The target is a YlbF family regulator, or possibly one domain of it. The site of interest is almost entirely helical and mixes aromatic and aliphatic side chains with amides and charged groups. Every structure and every effect on binding described here is computed, not measured.

Target sequence: MNVMELAAELGKMIKADPRIEELNRARAAYEADKELQAAVNEYNAQSEALNQEYRKDTPDQEFLKLIEERIHALYKQISMNVNMVALNAAQDAVNSFMNEVNGEITYQITGERPCTHDCSTCSGCEH

Starting binder, 90 residues: SSPKKFKPNNLIFFILSLARSGKMSSEEVREEISEILRKVGNPSVREEALDAVERYIEKVEKGELSKKDIDRLNEVLEKVAKSSYYFYFQ

Predicted complex (target, then binder):
Amino acid sequence: MNVMELAAELGKMIKADPRIEELNRARAAYEADKELQAAVNEYNAQSEALNQEYRKDTPDQEFLKLIEERIHALYKQISMNVNMVALNAAQDAVNSFMNEVNGEITYQITGERPCTHDCSTCSGCEH
Amino acid sequence: SSPKKFKPNNLIFFILSLARSGKMSSEEVREEISEILRKVGNPSVREEALDAVERYIEKVEKGELSKKDIDRLNEVLEKVAKSSYYFYFQ
């Protein structure tokens, strides 16, 4: 079996992993939640408006205050939404899983494992 | 319309704006952003983002924040947005 055939088998096994299945389910639920999608769309638009106003020579402080209040309300609504919570958790699980897969490949190539962001948990950590 | 992603760079910028407006302390802002950036898989991008955040906070504390500082921050946050595994399974 050559390297490319092994990579294909790895991809098939990753695709079948429960973490990937949960991500697919959570993404579909996120996309189907119309109230959440409306809130996310407005959050992105208000964030862009905030960015543009801060870039002005003399930003309008009352306008900034109103945008920031709206963004804060939208953030609370989005972050409490069950489909948003599930999607974030699923994404974190997949990120962690893929980091482990990549770490094993790197270990087999170099004899060393990459450190996570938190080097306090890695003995002999190198970048 | 197409489903929209909840962009982490928008959240980071919003949290930093709370420091500028005095609604959140610099220490609280650092802690919140560090948690968000812990999830950035590319260490080089994570460290650059942490450095950019610290410079932004320092400028806010000194009252010296400029449009160029905000532009510089936005450039780094674009790299954060592109470093997510979100695109891995689209």

Each mutant is compared with the parent sequence, meaning the best design so far. The first parent has no reliably predicted position on the target, so no contacts can be assigned to it.

We begin with K39E, a charge reversal in the binder's second helix. Carrying this swap, the binder is predicted to attach less firmly. It still has no defined pose to explain the decline, and K39 stays.

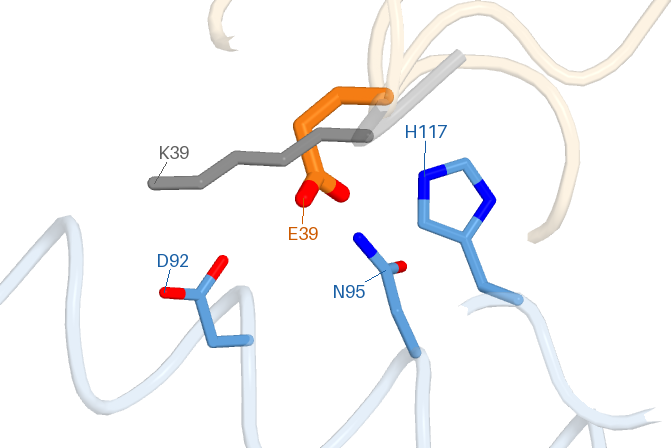
K39E near target D92, N95 and H117, with the old side chain in gray, the new one in orange and target residues in blue. Throughout, dashed lines are the polar contacts of just the one model drawn; the text counts only contacts that most of the models share.

K67A trims a lysine in the binder's fourth helix to a methyl group. The predicted effect on binding is neutral. The pose remains uncertain, and the swap is not kept.

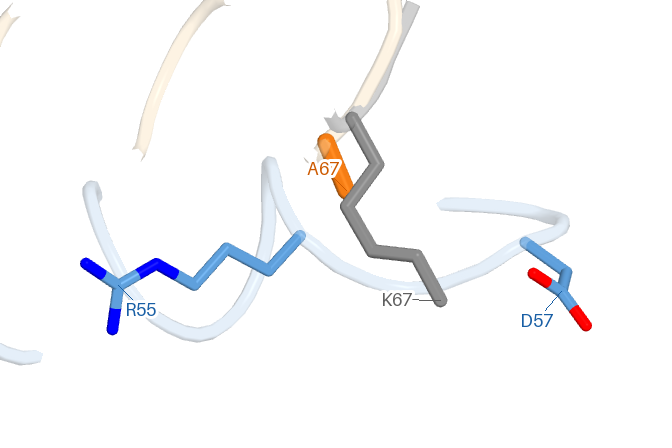
K67A with target R55 and D57.

K5L/S17L/R20K/R46Y alters the binder's opening loop and its first and third helices, adding hydrophobic surface. In the prediction, the set appears detrimental to binding. With no settled pose, we cannot tell which swap matters, and none is kept.

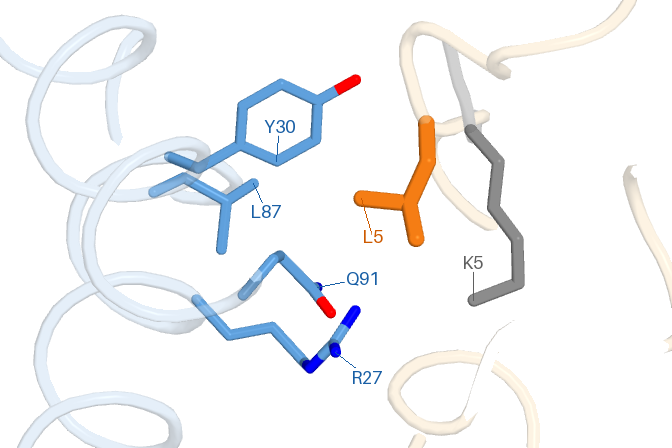
K5L with target R27, Y30, L87 and Q91.

N10H/V40S/K67R/D71E changes the first helix, a loop and two charged positions in the fourth helix. In its presence, modelled binding appears diminished. Again there are no trustworthy contacts to interpret, and the parent stands.

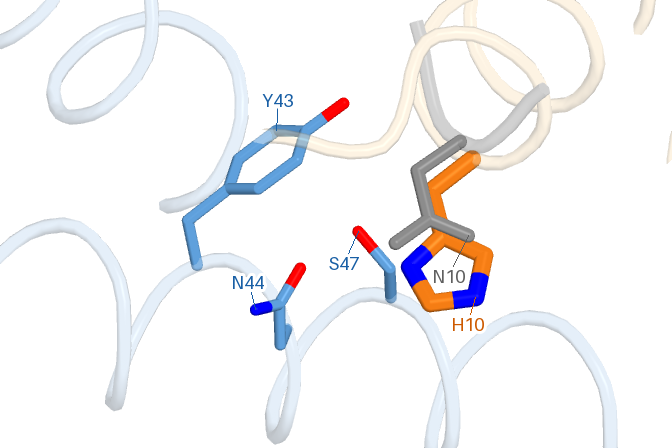
N10H with target Y43, N44 and S47.

P3A/R20N replaces a proline in the opening loop and an arginine in the first helix, neither with known partners. The model estimates that the pair boosts binding, and it becomes the parent sequence. A defined pose now emerges: binder A3 rests against target E31, while binder N20 lies on target Y54 and hydrogen-bonds to it. A short, neutral amide may suit that tyrosine better than a long cation, but the two swaps cannot be judged separately.

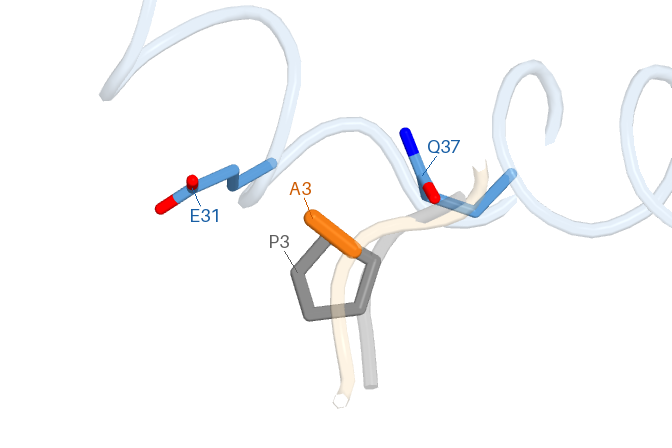
P3A with target E31 and Q37.

Q90Y puts a ring on the binder's last residue, which has no lasting contact with the target. By prediction, it likely makes the binder neither tighter nor looser. Y90 packs against target R27 and hydrogen-bonds to it. However, binder F89 loses its backbone bond to R27 and its contact with target V94, and binder Y88 leaves target M98. Gains and losses seem to cancel, and Q90 stays.

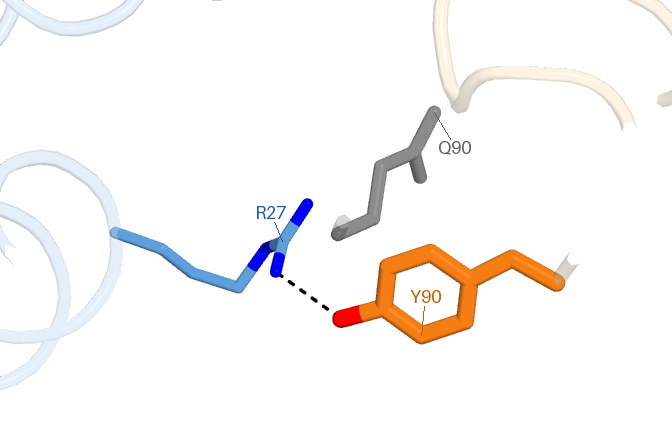
Q90Y with target R27, the old binder overlaid on the new pose.

F13S/N20F changes two first-helix residues. Binder F13 sits against target L50, N51 and Y54, and binder N20 bonds to Y54. Carrying both swaps, the binder is expected to attach far less firmly, so they are discarded. The defined pose is gone. Serine cannot cover the surface a phenyl ring does, and phenylalanine lacks the hydrogen-bonding amide, so either change could be responsible.

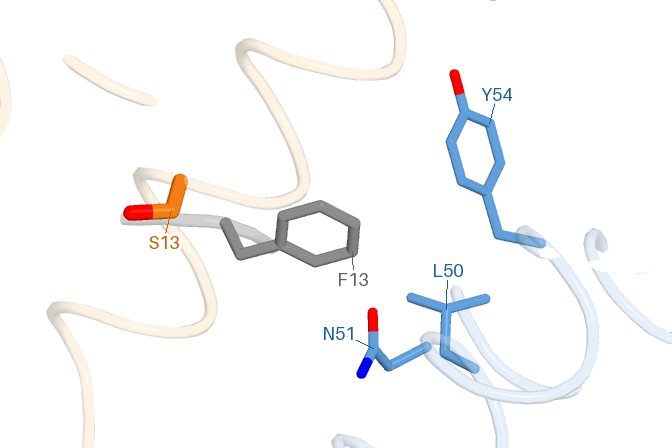
F13S with target L50, N51 and Y54.

K4P/G41Q alters two loops. Binder K4 makes backbone hydrogen bonds to target Y30 and Q37 and touches N41, while binder G41 has no regular partner. The predicted effect is favorable for binding, and both swaps carry forward. P4 keeps the Y30 bond and packs against Q37, V40 and N41, whereas Q41 only grazes target N95 and N99. Proline may stiffen the loop while offering a compact nonpolar surface, though its contribution is not isolated.

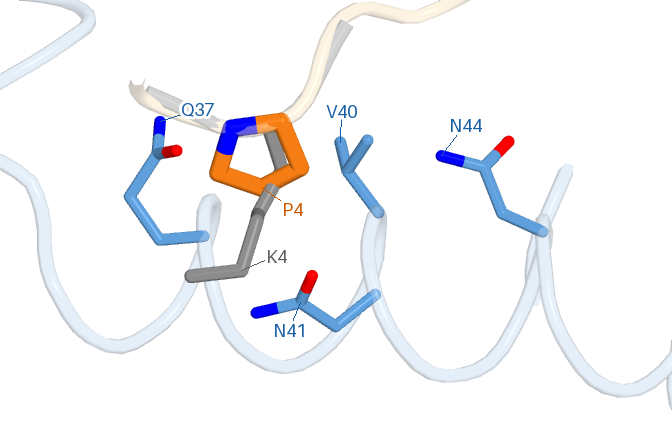
K4P with target Q37, V40, N41 and N44.

I70V removes one methylene from a fourth-helix residue lying against target Y54 and R55. The swap appears beneficial to predicted binding and joins the parent sequence. V70 keeps both partners, while a salt bridge between binder K23 and target E68 disappears. The smaller side chain may seat more comfortably, but the contacts alone do not explain the gain.

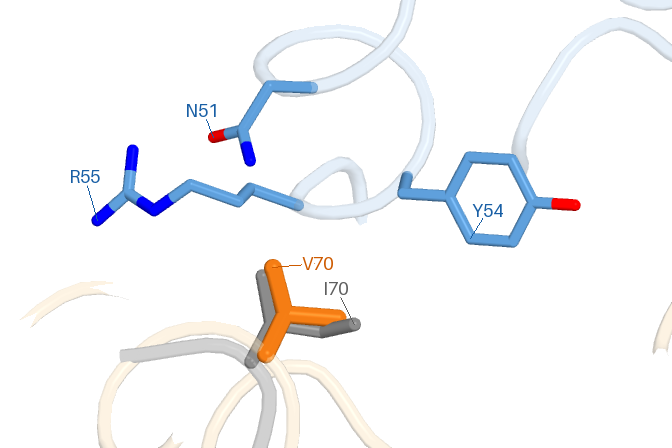
I70V with target N51, Y54 and R55.

A81E adds a charge further along the same helix, at a position with no persistent target contact. In its presence, computed binding appears enhanced, and it is kept. E81 has no persistent contact either, so any benefit is presumably indirect.

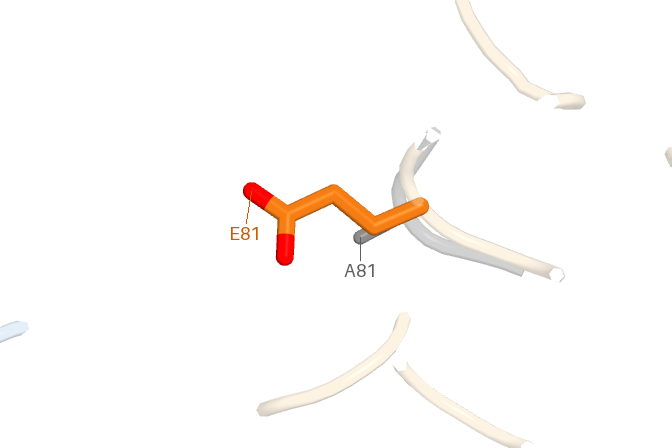
A81E, with no target residue near enough to draw.

Next is N10Q/R38I/R46V/L65M. Binder N10 packs on target Y43 and S47 and hydrogen-bonds to N44. Binder R38 has no steady partner, R46 brushes target C125, and L65 leans on target Y54. The model estimates that the set greatly diminishes binding, and it is dropped. No reliable pose survives. A longer amide at position 10 could miss N44, but the other swaps are also suspects.

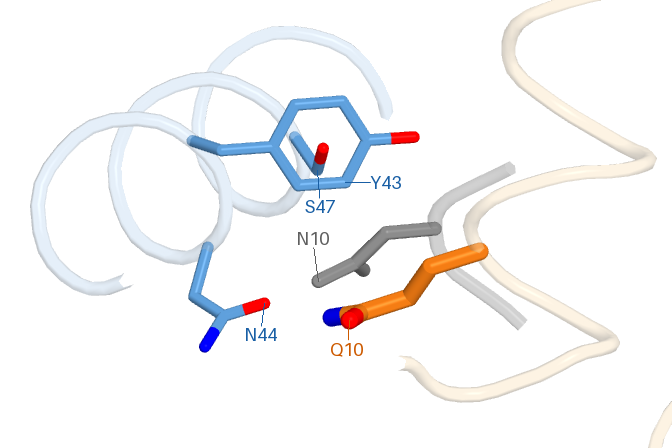
N10Q with target Y43, N44 and S47.

N10D alone changes the first-helix amide facing target Y43, N44 and S47 into a carboxylate. It likely makes the binder far looser than the parent, according to the prediction, and is not kept. The pose again dissolves. Aspartate has nearly the shape of asparagine, which suggests that the trouble is its charge or its inability to donate a side-chain hydrogen bond.

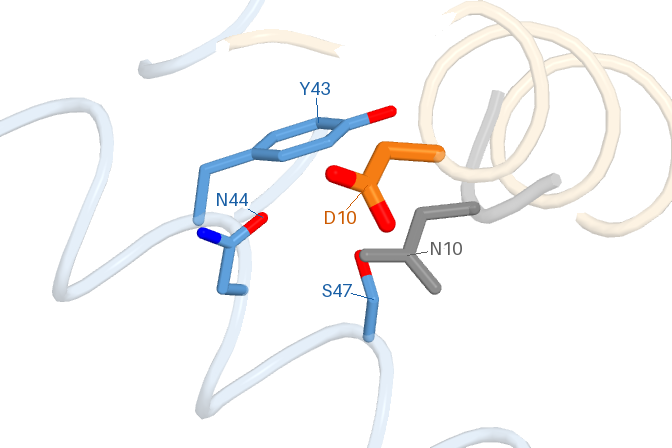
N10D with target Y43, N44 and S47.

N10D/E31R pairs that swap with a charge reversal at binder E31, a second-helix residue without a steady target partner. Carrying the pair, the binder is predicted to attach far less firmly, and the parent is unchanged. There is no defined pose. N10D suffices for such a loss, so we learn only that E31R does not rescue it.

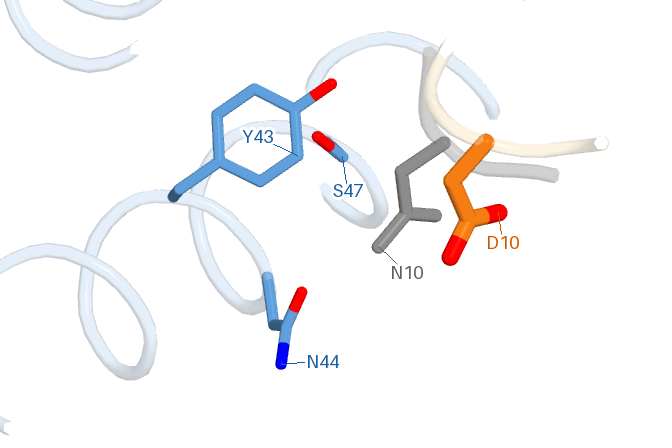
N10D in the double mutant, with target Y43, N44 and S47.

L50K puts a charge in the binder's third helix, where the leucine makes no sustained target contact. The computed effect on binding is neutral. The lysine finds no partner either, consistent with a position outside the interface, and the leucine stays.

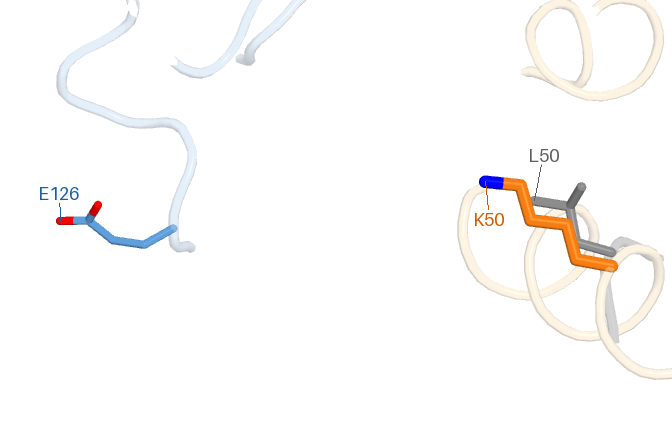
Binder L50K with target E126.

F14A/F89V shrinks two aromatic residues. Binder F14, in the first helix, packs against target E68, I71 and H72. Binder F89, in the tail, contacts target I20, V94 and M98, and its backbone bonds to R27. The pair appears severely detrimental to predicted binding and is set aside. The binder no longer has a clear placement, probably because smaller side chains leave one or both patches uncovered.

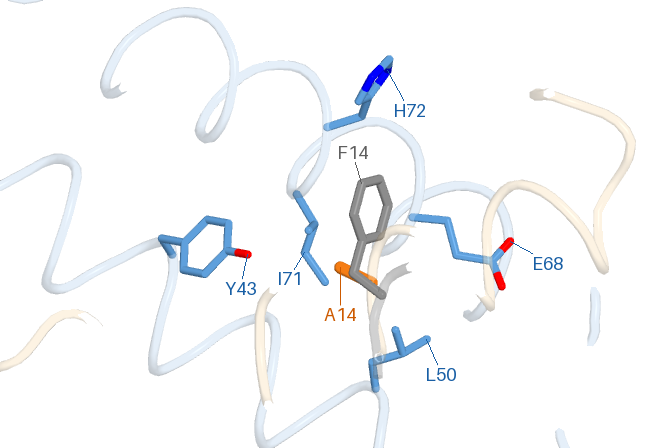
F14A with target Y43, L50, E68, I71 and H72.

Now consider S2N/Y56F/K67R/D71E. Binder S2 has no steady contact, and third-helix Y56 skims target Y54. In the fourth helix, K67 packs on target R55 and D71 forms a salt bridge with it. With these swaps present, modelled binding appears enhanced, giving a new parent sequence. R67 stays on R55 and adds a salt bridge to target D57, E71 packs on R55 without the former bridge, and N2 and F56 make no steady contacts. Arginine's reach toward D57 is a plausible cause, though not an isolated one. Notice that K67R/D71E also belonged to an unfavorable mutant earlier, with different companions and a different parent.

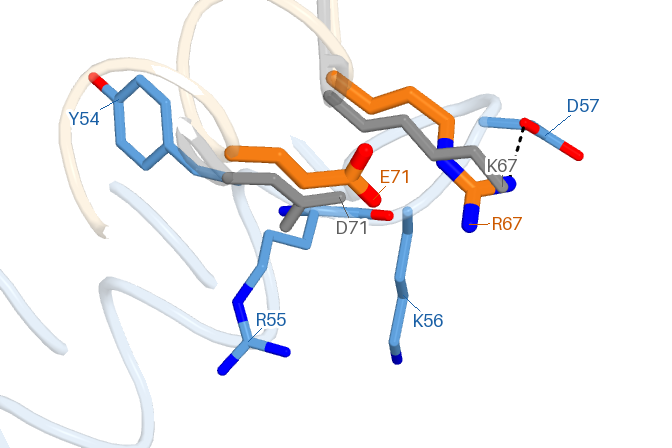
K67R and D71E with target Y54, R55, K56 and D57.

F14K/N20W/F87Y/F89L changes four contacting residues. Binder F14 lies on target E68, I71 and H72, N20 on Y54, F87 on Q91, and F89 on I20, V94 and M98. The model estimates that the set sharply diminishes binding, so the parent stands. The pose is lost. Lysine brings charge to a partly nonpolar patch, tryptophan is much bulkier than asparagine, and leucine lacks a flat ring, but no single cause can be picked out.

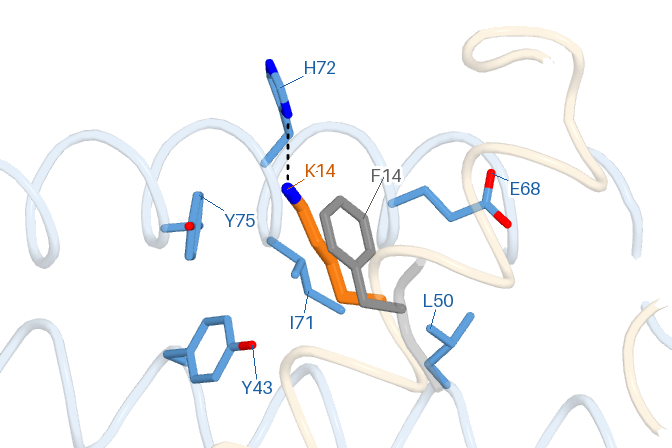
F14K with target Y43, L50, E68, I71, H72 and Y75.

N10D is also tested in this newer parent, where the asparagine still touches target Y43 and S47 and bonds to N44. In the prediction, it likely makes the binder looser, though less drastically than before, and N10 stays. This time the pose holds: D10 keeps the packing but loses the N44 hydrogen bond. That supports the inference that the position needs asparagine's chemistry as well as its shape.

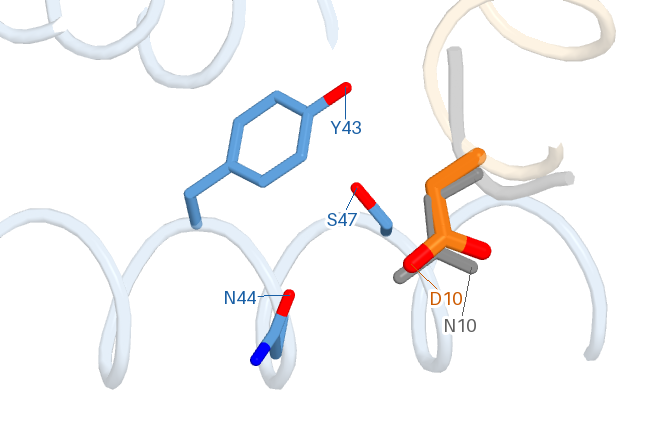
N10D in the newer parent, with target Y43, N44 and S47.

V29A/R38K alters two second-helix residues with no regular target contact. Carrying them, the binder is expected to attach with about equal firmness, and they are not adopted. K38 just reaches target H117. Binder S17 gains a hydrogen bond to target Y54 and packing on E68, and binder Q41 bonds to target N99, while binder N20 stops packing on Y54. These shifts apparently balance out.

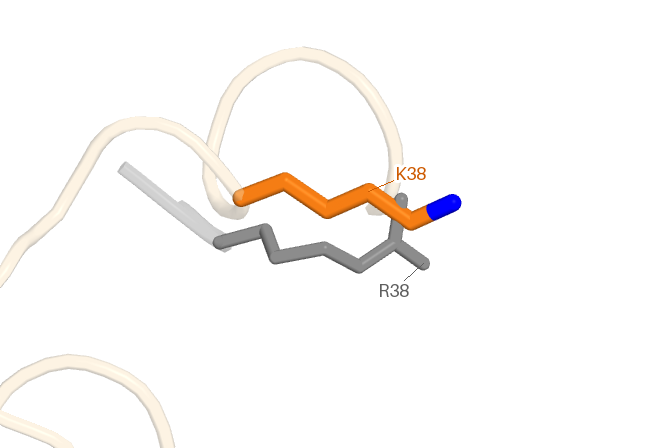
R38K, with no target residue near enough to draw.

The best design overall therefore carries S2N/P3A/K4P/R20N/G41Q/Y56F/K67R/I70V/D71E/A81E. It has a confidently modelled interface and is predicted to bind far better than the start.

Final binder: SNAPKFKPNNLIFFILSLANSGKMSSEEVREEISEILRKVQNPSVREEALDAVERFIEKVEKGELSRKDVERLNEVLEKVEKSSYYFYFQ

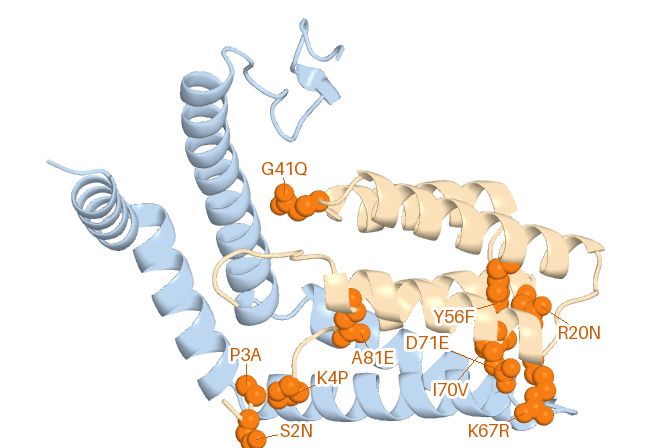
The whole final complex, with the target pale blue, the binder pale orange and side chains that differ from the start as orange spheres.

What does this target want? The predictions favor a binder whose first helix offers phenylalanine at 13 for target L50, N51 and Y54, phenylalanine at 14 for E68, I71 and H72, and asparagine at 10 for N44. Small polar residues complete that helix's contacts, with binder N20 bonding to target Y54 and binder S17 and S21 to target E68. The fourth helix does best with a compact valine at 70 against target Y54 and R55, and with arginine at 67 reaching target D57.

Both ends of the binder also contribute in the model. Binder P4 lies on target Q37, V40 and N41, and binder F6 on Y43, Y75, I78 and M84. In the tail, Y88 hydrogen-bonds to target N95, N99 and N102, and F89 covers I20, V94 and M98. Between the ends, binder K39 pairs with target D92.

The predictions most clearly disfavor aspartate at binder position 10, and they also argue against glutamate at 39. They discourage replacing the rings at 13, 14 and 89 or putting a large aromatic at 20, although those swaps were tested only in combination. An added contact, such as tyrosine at 90, brings no predicted gain when it comes at the expense of its neighbors.